# Minibinder design against GldH

The target was the gliding motility lipoprotein GldH from Saprospirales.

Target sequence: MQFRPEAWPFLLLLSCVLWGCGSDYLYERSYPIDSSNWTYADSLQFSFEIEDTLQVYNLWLEVEHSVDYDFQNLYTRIHTRFPSGQQLAEPLSLELADNVGRWFGDCNSKTCTLKIPIQEGAFFNQAGTYNITLEQFMRRDPIEGIRTIGFMVEKTDQTRQQ

Starting binder sequence: GRSFIKIFKIDNKWFRAEIKSEDDPETGREILVIRVYEILPNGSLKPVFEGIFDPETGEMTPTAVGDDLDLARKISDFLTAMLRDPDQMPPEE

The predicted pose of the binder on its target:
């Protein structure tokens, strides 16, 4: 199916779909990795504001990687700085392939893209600015084949009880 | 003891494994205590598997399973294979 500029009825259908099916992102940001060559020192920064401490969110990482990426996983270390100034760090392994090496993501002949839910039903009990620092945490520096890293904070239709 | 998280996919479902290094109170050797949750579409976590992995023997001992025994077996097999691979452990320090 080719999409042509004069296909106005098709554009109207897309408009209706967007109204009913769009994601509700509080925050979305993606970083290209320079030359797909990710060093330990090249940490990625994500910063967002939380006002509603009762709102439930989904947190996503999106990984675009080469089909020639050498590993089945991507170890990261996630540093969180809370509005209070408290900080914590947590190693997080993102599995990109199954036990037999089949990629989980949506692939073409060169790259795969995988959107990974990293935190269920997240809520933020402090209002203010949150800073996330994401770094690669593999046993090799640099690693090749990671092309883009995205981070998203998505509102759900749920709120928590206090 | 170190703790870390692995996020993985089986049968088009997402899972979060929380893994913590502890000392076995009977032998004093390191063991990995594992709790696995299914990440549901609404973002909530459903417990589906618990086990203990012994890095020296490479064996997984399930200690609790959810209501889907086939899924629990697939989770156990996936994590056992992964934890036997040194590249699947986070760097030390």
């Amino acid at each position: 199916m080719q999409f042509r500029p004069e296909a106005w009825p098709f554009l109207l259908l897309l408009s209706c779909v967007l109204w009913g099916c769009g994601s509700d992102y509080l925050y979305e940001r993606s970083y290209p990795i320079d030359s797909s060559n990710w060093t330990y020192a090249d940490s990625l920064q994500f910063s967002f504001e939380i006002e509603d401490t009762l709102q439930v969110y989904n947190l996503w990482l999106e990984v675009e990687h080469s089909v020639d990426y050498d590993f089945q996983n991507l170890y990261t270390r996630i540093h969180t700085r809370f509005p209070s100034g408290q900080q914590l760090a947590e190693p997080l392994s993102l599995e990109l392939a199954d036990n037999v090496g089949r990629w989980f993501g949506d692939c073409n002949s060169k790259t795969c893209t995988l959107k990974i839910p990293i935190q269920e039903g997240a809520f933020f009990n402090q209002a203010g600015t949150y800073n996330i620092t994401l770094e690669q945490f593999m046993r090799r520096d640099p690693i090749e084949g990671i092309r883009t890293i995205g981070f998203m904070v998505e509102k759900t239709d749920q709120t928590r009880q206090q | 003891g170190r703790s870390f998280i692995k996020i993985f996919k089986i049968d088009n479902k997402w899972f979060r494994a929380e893994i913590k290094s502890e000392d076995d109170p009977e032998t004093g050797r390191e063991i990995l205590v594992i709790r696995v949750y299914e990440i549901l579409p609404n973002g909530s976590l459903k417990p589906v598997f618990e086990g203990i992995f012994d890095p020296e023997t490479g064996e997984m001992t399930p200690t609790a399973v959810g209501d889907d025994l086939d899924l629990a077996r697939k989770i156990s097999d996936f994590l056992t294979a992964m934890l036997r691979d040194p590249d699947q452990m986070p760097p030390e320090e």

All structures and binding effects described here were predicted by computation, and none was measured.

## The binder's strands and C-terminal tail

Trial 1 made the swap I7D in the binder's first strand. I7 lay against target L92, I116 and I118, and its backbone hydrogen-bonded to target S93 and E95. Predicted affinity decreased sharply. The complex could no longer be modelled with confidence, so no new contacts could be assigned. Burying a carboxylate among aliphatic side chains costs it its water, which probably explained the result.

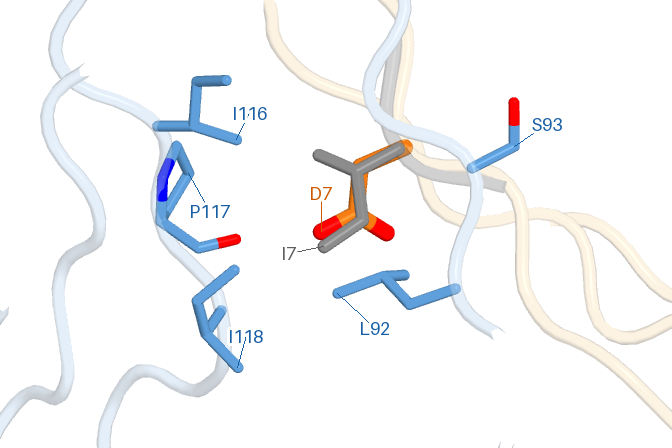
Binder swap I7D near target L92, S93, I116, P117 and I118, with the old side chain in gray, the new one in orange and target residues in blue. Here and below, any dashes link polar atoms that lie close in one sampled model; only those that persist from model to model count as bonds in the text.

Trial 2 tested L40T in the binder's third strand, where the leucine had no consistent contact with the target. The predicted effect was positive, and this design became the parent sequence, the basis for further swaps and comparisons. T40 only grazed target E120, too little to explain the gain. Threonine is well suited to β-strands, so the benefit may have arisen within the binder.

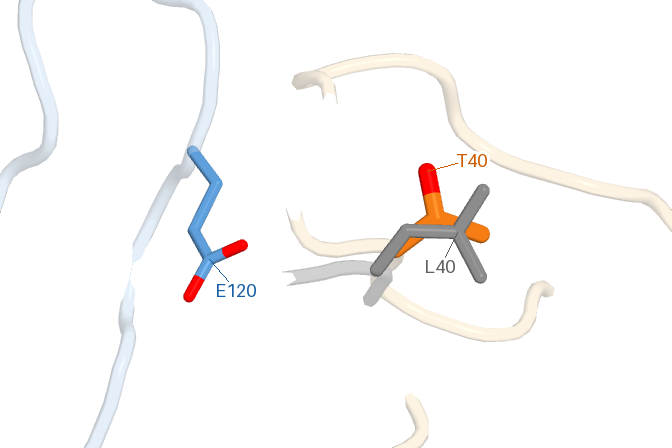
Binder swap L40T beside target E120.

In trial 3, E93D shortened the binder's last residue, which formed a salt bridge with target R77. Predicted affinity was essentially unchanged, and the swap was not kept. D93 made the same bridge, suggesting that the tail could accommodate either length of acid.

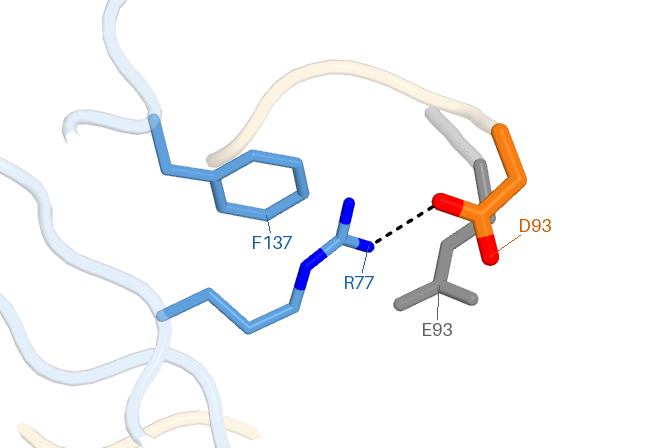
Binder swap E93D with target R77 and F137.

Trial 4 introduced I7A, replacing the binder isoleucine that nestled among target L92, I116 and I118. The design scored below the parent sequence and was dropped. A7 preserved the backbone hydrogen bonds to target S93 and E95 but lost the side-chain packing. Together with the more damaging aspartate, this suggested that the site needed nonpolar bulk as well as strand pairing.

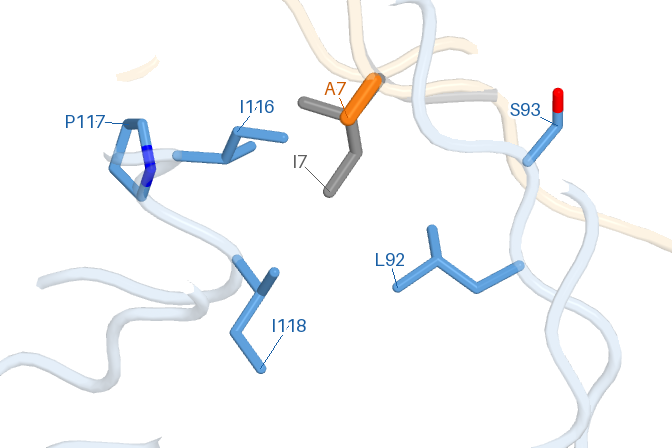
Binder swap I7A with target L92, S93, I116, P117 and I118.

## Around target Y75, E95 and R139

Trial 5 combined Q88D/M89Y in the binder's tail. Q88 hydrogen-bonded to target N73 and, through its backbone, to target Y75, while the backbone of M89 bonded to target R139. The predicted effect was neutral, and neither swap was retained. The new residues kept these bonds, although D88 brought a negative charge near target E95 and binder K6 lost its hydrogen bond to target S93. The tail's reliance on backbone contacts here may have made it tolerant of new side chains.

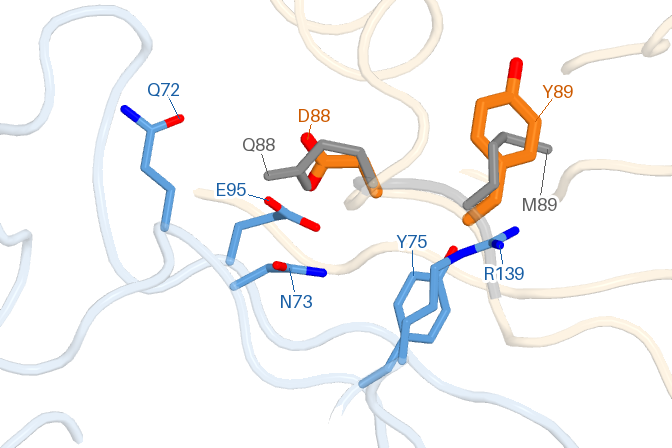
Binder swaps Q88D/M89Y with target Q72, N73, Y75, E95 and R139.

Trial 6 placed K6I/F8W in the first strand. Binder K6 hydrogen-bonded to target Y75 and S93 and formed a salt bridge with target E95, against which binder F8 also rested. The pair scored level with the parent sequence and was set aside. I6 gave up the polar bonds but lay against target S93 and E95, and W8 still covered E95. The backbone of binder D77 gained a bond to target N99, and binder Q88 traded its backbone bond to target Y75 for bonds to Q72 and N73. These gains may have offset the lost lysine contacts.

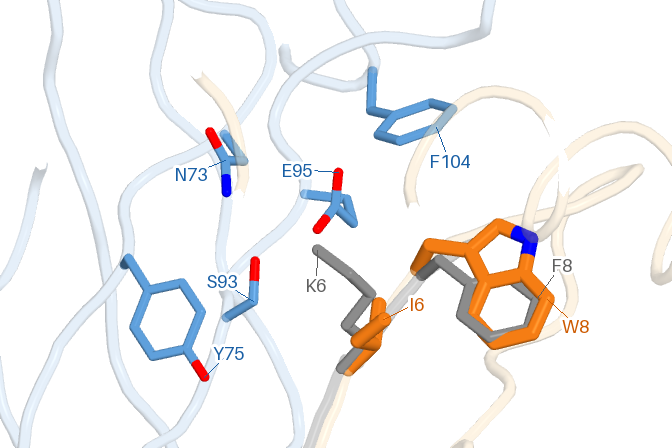
Binder swaps K6I/F8W with target N73, Y75, S93, E95 and F104.

Trial 7 paired M82R/P91R. M82, on the binder's helix, only brushed target Q72, E95 and N99, while binder P91 in the tail leaned on target F137, M138 and R139. Predicted affinity increased greatly, and both swaps joined L40T in the parent sequence.

R82 formed a salt bridge with target E95 and hydrogen bonds to target Q72, N99 and the backbone of A97. Arginine's reach and multiple donors plausibly suited this oxygen-rich patch. R91 lay against target Y40 and F137 and made a backbone-to-backbone hydrogen bond with F137, possibly helped by the amide hydrogen that proline lacks, though it also sat near the like charge of target R77. Elsewhere, binder E92 gained a salt bridge with target R139, and the backbone of binder D77 bonded to target N99 as binder F78 lost contact with it. Neither arginine was tested alone, so the gain could be credited only to the pair.

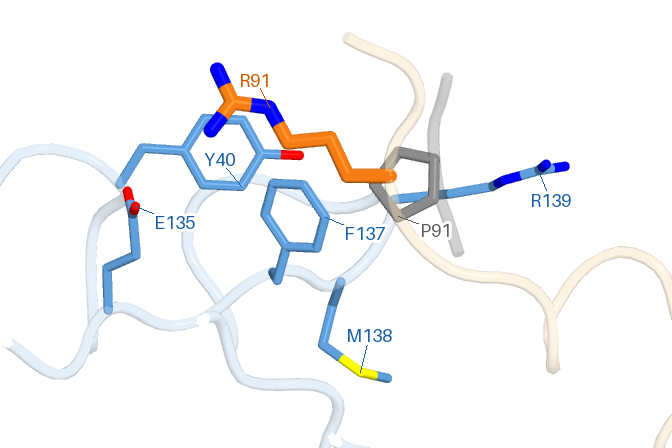
Binder swap P91R with target Y40, E135, F137, M138 and R139.

## The binder's loops and helix

With E93N, trial 8 neutralized the binder side chain that formed a salt bridge with target R77. Predicted affinity held steady, and the parent sequence stayed as it was. N93 made no lasting contact with the target. The bridge therefore seemed to contribute little, as is common for exposed ion pairs at a chain's end.

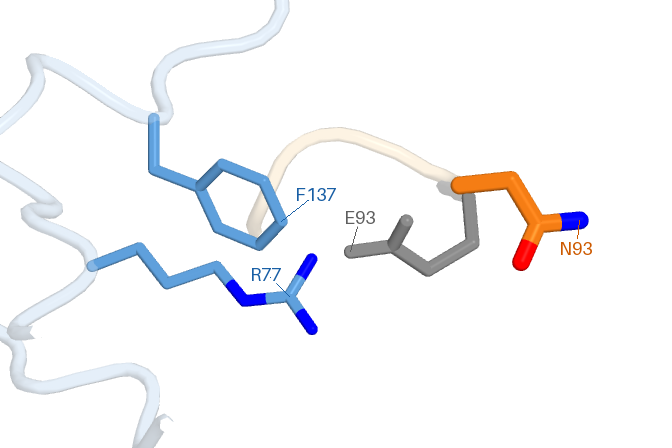
Binder swap E93N with target R77 and F137.

Trial 9 tried G66S at a binder loop position that had no regular contact with the target. The design scored about the same as the parent sequence and was not adopted. S66 likewise stayed clear of the interface. The salt bridge between binder E93 and target R77 disappeared, again suggesting that it was dispensable.

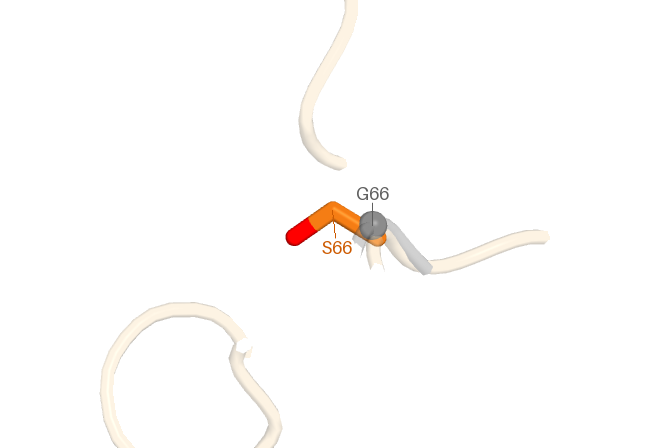
Binder swap G66S, with no target residue close enough to be drawn.

Trial 10 tested M89Y alone, at a point in the binder's tail that now only skimmed target Y75 and R139. The predicted effect was negligible, and methionine was retained. Y89 touched the same residues just as lightly, so its ring apparently found nothing more to engage.

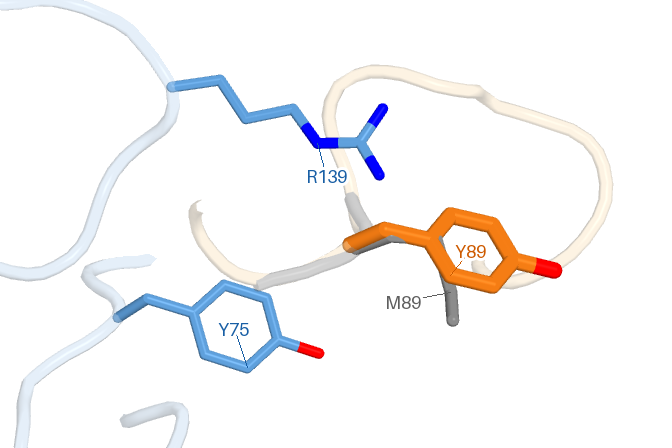
Binder swap M89Y with target Y75 and R139.

In trial 11, the swaps were M89Y/E92K. Binder M89 had only marginal contact with target Y75 and R139, whereas binder E92 formed a salt bridge with R139. Predicted affinity showed no clear change, and the pair was not carried forward. Both new side chains rested against target R139, with K92 placing a positive charge beside it. The added packing may have balanced the charge reversal, or this bridge too may have been worth little.

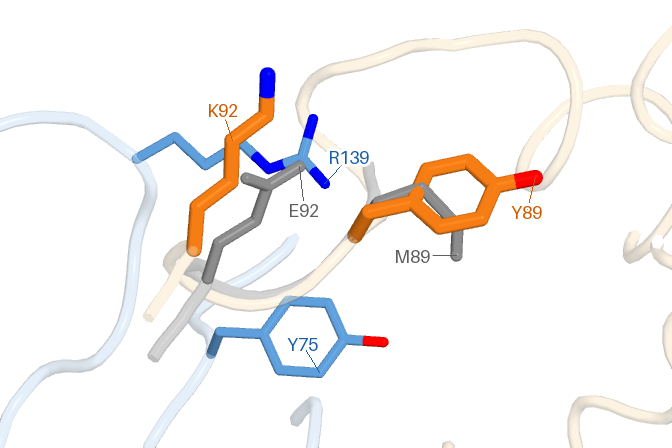
Binder swaps M89Y/E92K with target Y75 and R139.

Trial 12 combined A81P/M89Y. A81, in the binder's helix, grazed target N99, and binder M89 grazed target Y75 and R139. The result scored on a par with the parent sequence, which remained in place. Both replacements kept those faint contacts. Binder F78 reached target F104, and binder R82 exchanged its hydrogen bond to target Q72 for one to the backbone of D98. Proline often disrupts helices, but here the modelled interface seemed to absorb it with a small rearrangement.

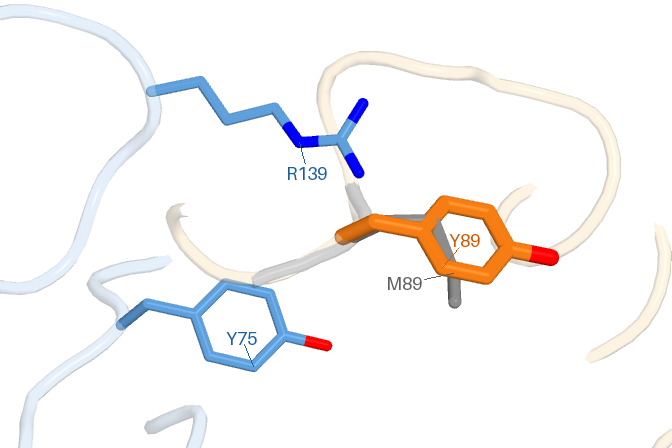
Binder swap M89Y with target Y75 and R139.

## Near target P91 and E120

Trial 13 introduced F4L/I39N. Binder F4 sat against target Y75 and P91, and binder I39, in the third strand, against target E120. The predicted effect was neither positive nor negative, and both swaps were dropped. L4 kept the phenylalanine's partners and added target L92, while N39 only lightly touched target P117 and E120. Binder R16 gained a hydrogen bond to the backbone of target I118, and binder M89 settled against target R139. Binder P86 lost its backbone bond to R139, and binder R2 no longer lay near that like charge. Leucine appeared able to supply the nonpolar contact at position 4, though the other changes could have masked a cost.

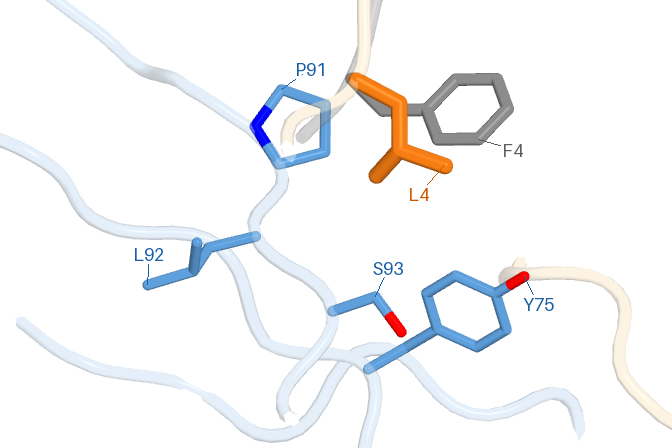
Binder swap F4L with target Y75, P91, L92 and S93.

Trial 14 used S3Y/I39Y, replacing a binder serine at the fringe of target P91 and the binder isoleucine beside target E120. Predicted affinity stayed about the same, so the tyrosines were not kept. Y3 merely brushed target E90 and P91. Y39 lay against target P117 and E120 and hydrogen-bonded to the backbone of P117 and I118. Binder R16 again bonded to the I118 backbone, while binder I5 lost contact with target E90. The extra bonds brought no net benefit, perhaps because they only replaced bonds to water.

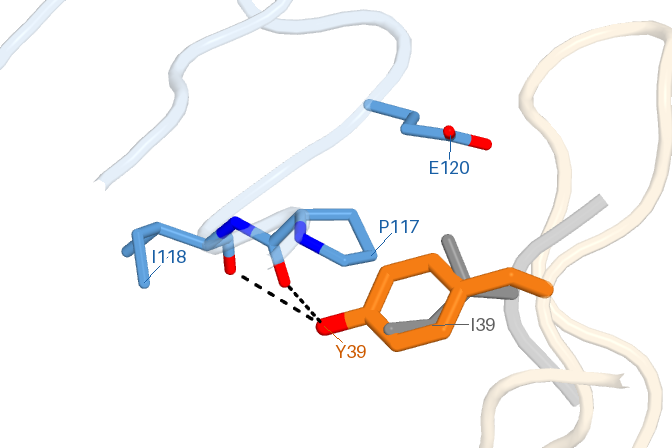
Binder swap I39Y with target P117, I118 and E120.

## Helix and tail near target E95 and R77

Trial 15 made the swaps F78W/Q88E. F78, on the binder's helix, rested on target E95, and the backbone of binder Q88 hydrogen-bonded to target Y75. Predicted affinity decreased, and the pair was discarded. W78 still covered target E95 and added packing and a hydrogen bond with target N99, but binder D77 lost its backbone bond to N99. E88 lay against target N73, lacked the Y75 bond and brought a negative charge close to E95. Repulsion may have contributed, although D88 had been tolerated near E95 in an earlier parent sequence. The lost backbone bonds were another possible cause, and neither swap could be singled out.

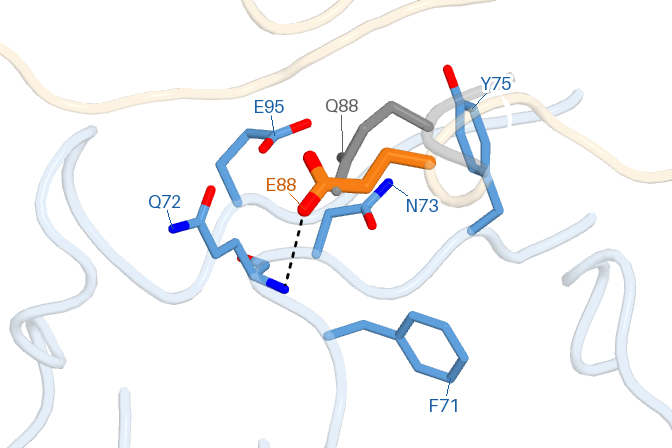
Binder swap Q88E with target F71, Q72, N73, Y75 and E95.

Trial 16 revisited E93D in the current parent sequence, where binder E93 paired with target R77. It scored neither above nor below that sequence and was not retained. D93 kept the salt bridge and also touched target F137. As with the earlier swaps here, the side chain at the binder's tip seemed to matter little.

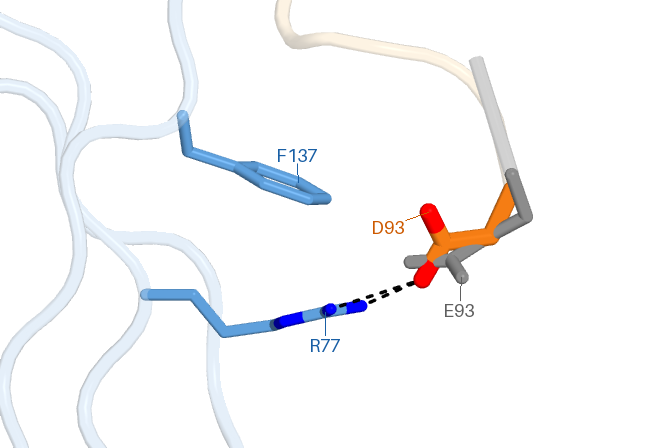
Binder swap E93D with target R77 and F137.

## The interface as a whole

The best design carried L40T/M82R/P91R. It scored far above the starting binder, and its interface was predicted with confidence.

Final binder sequence: GRSFIKIFKIDNKWFRAEIKSEDDPETGREILVIRVYEITPNGSLKPVFEGIFDPETGEMTPTAVGDDLDLARKISDFLTARLRDPDQMPREE

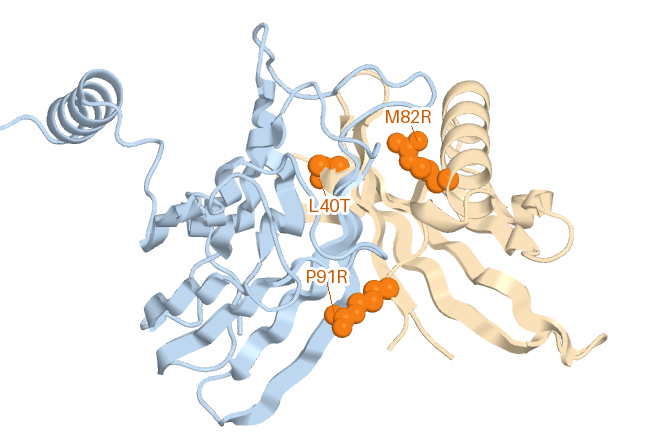
The whole final complex, with the target in pale blue, the binder in pale orange and the side chains that differ from the start as orange spheres.

The predictions favored a binder strand paired through the backbones of I5 and I7 with target P91, S93 and E95. Position 7 needed a bulky hydrophobic side chain against target L92, I116 and I118, with alanine unfavorable and aspartate far more so. Binder I5 and W14 supplied neighboring nonpolar contacts but were never varied.

The largest predicted gain came from two arginines together: R82 among target Q72, E95, A97 and N99, and R91 against target Y40 and F137. Threonine was favored over leucine at binder position 40, for reasons the contacts left unclear. Binder positions 3, 4, 6, 8, 39, 66, 81, 89, 92 and 93 tolerated the swaps tried, mostly in pairs, with no predicted gain. The predictions argued against combining W78 with E88 near target E95 and, above all, against shrinking I7 or putting an acid in its place.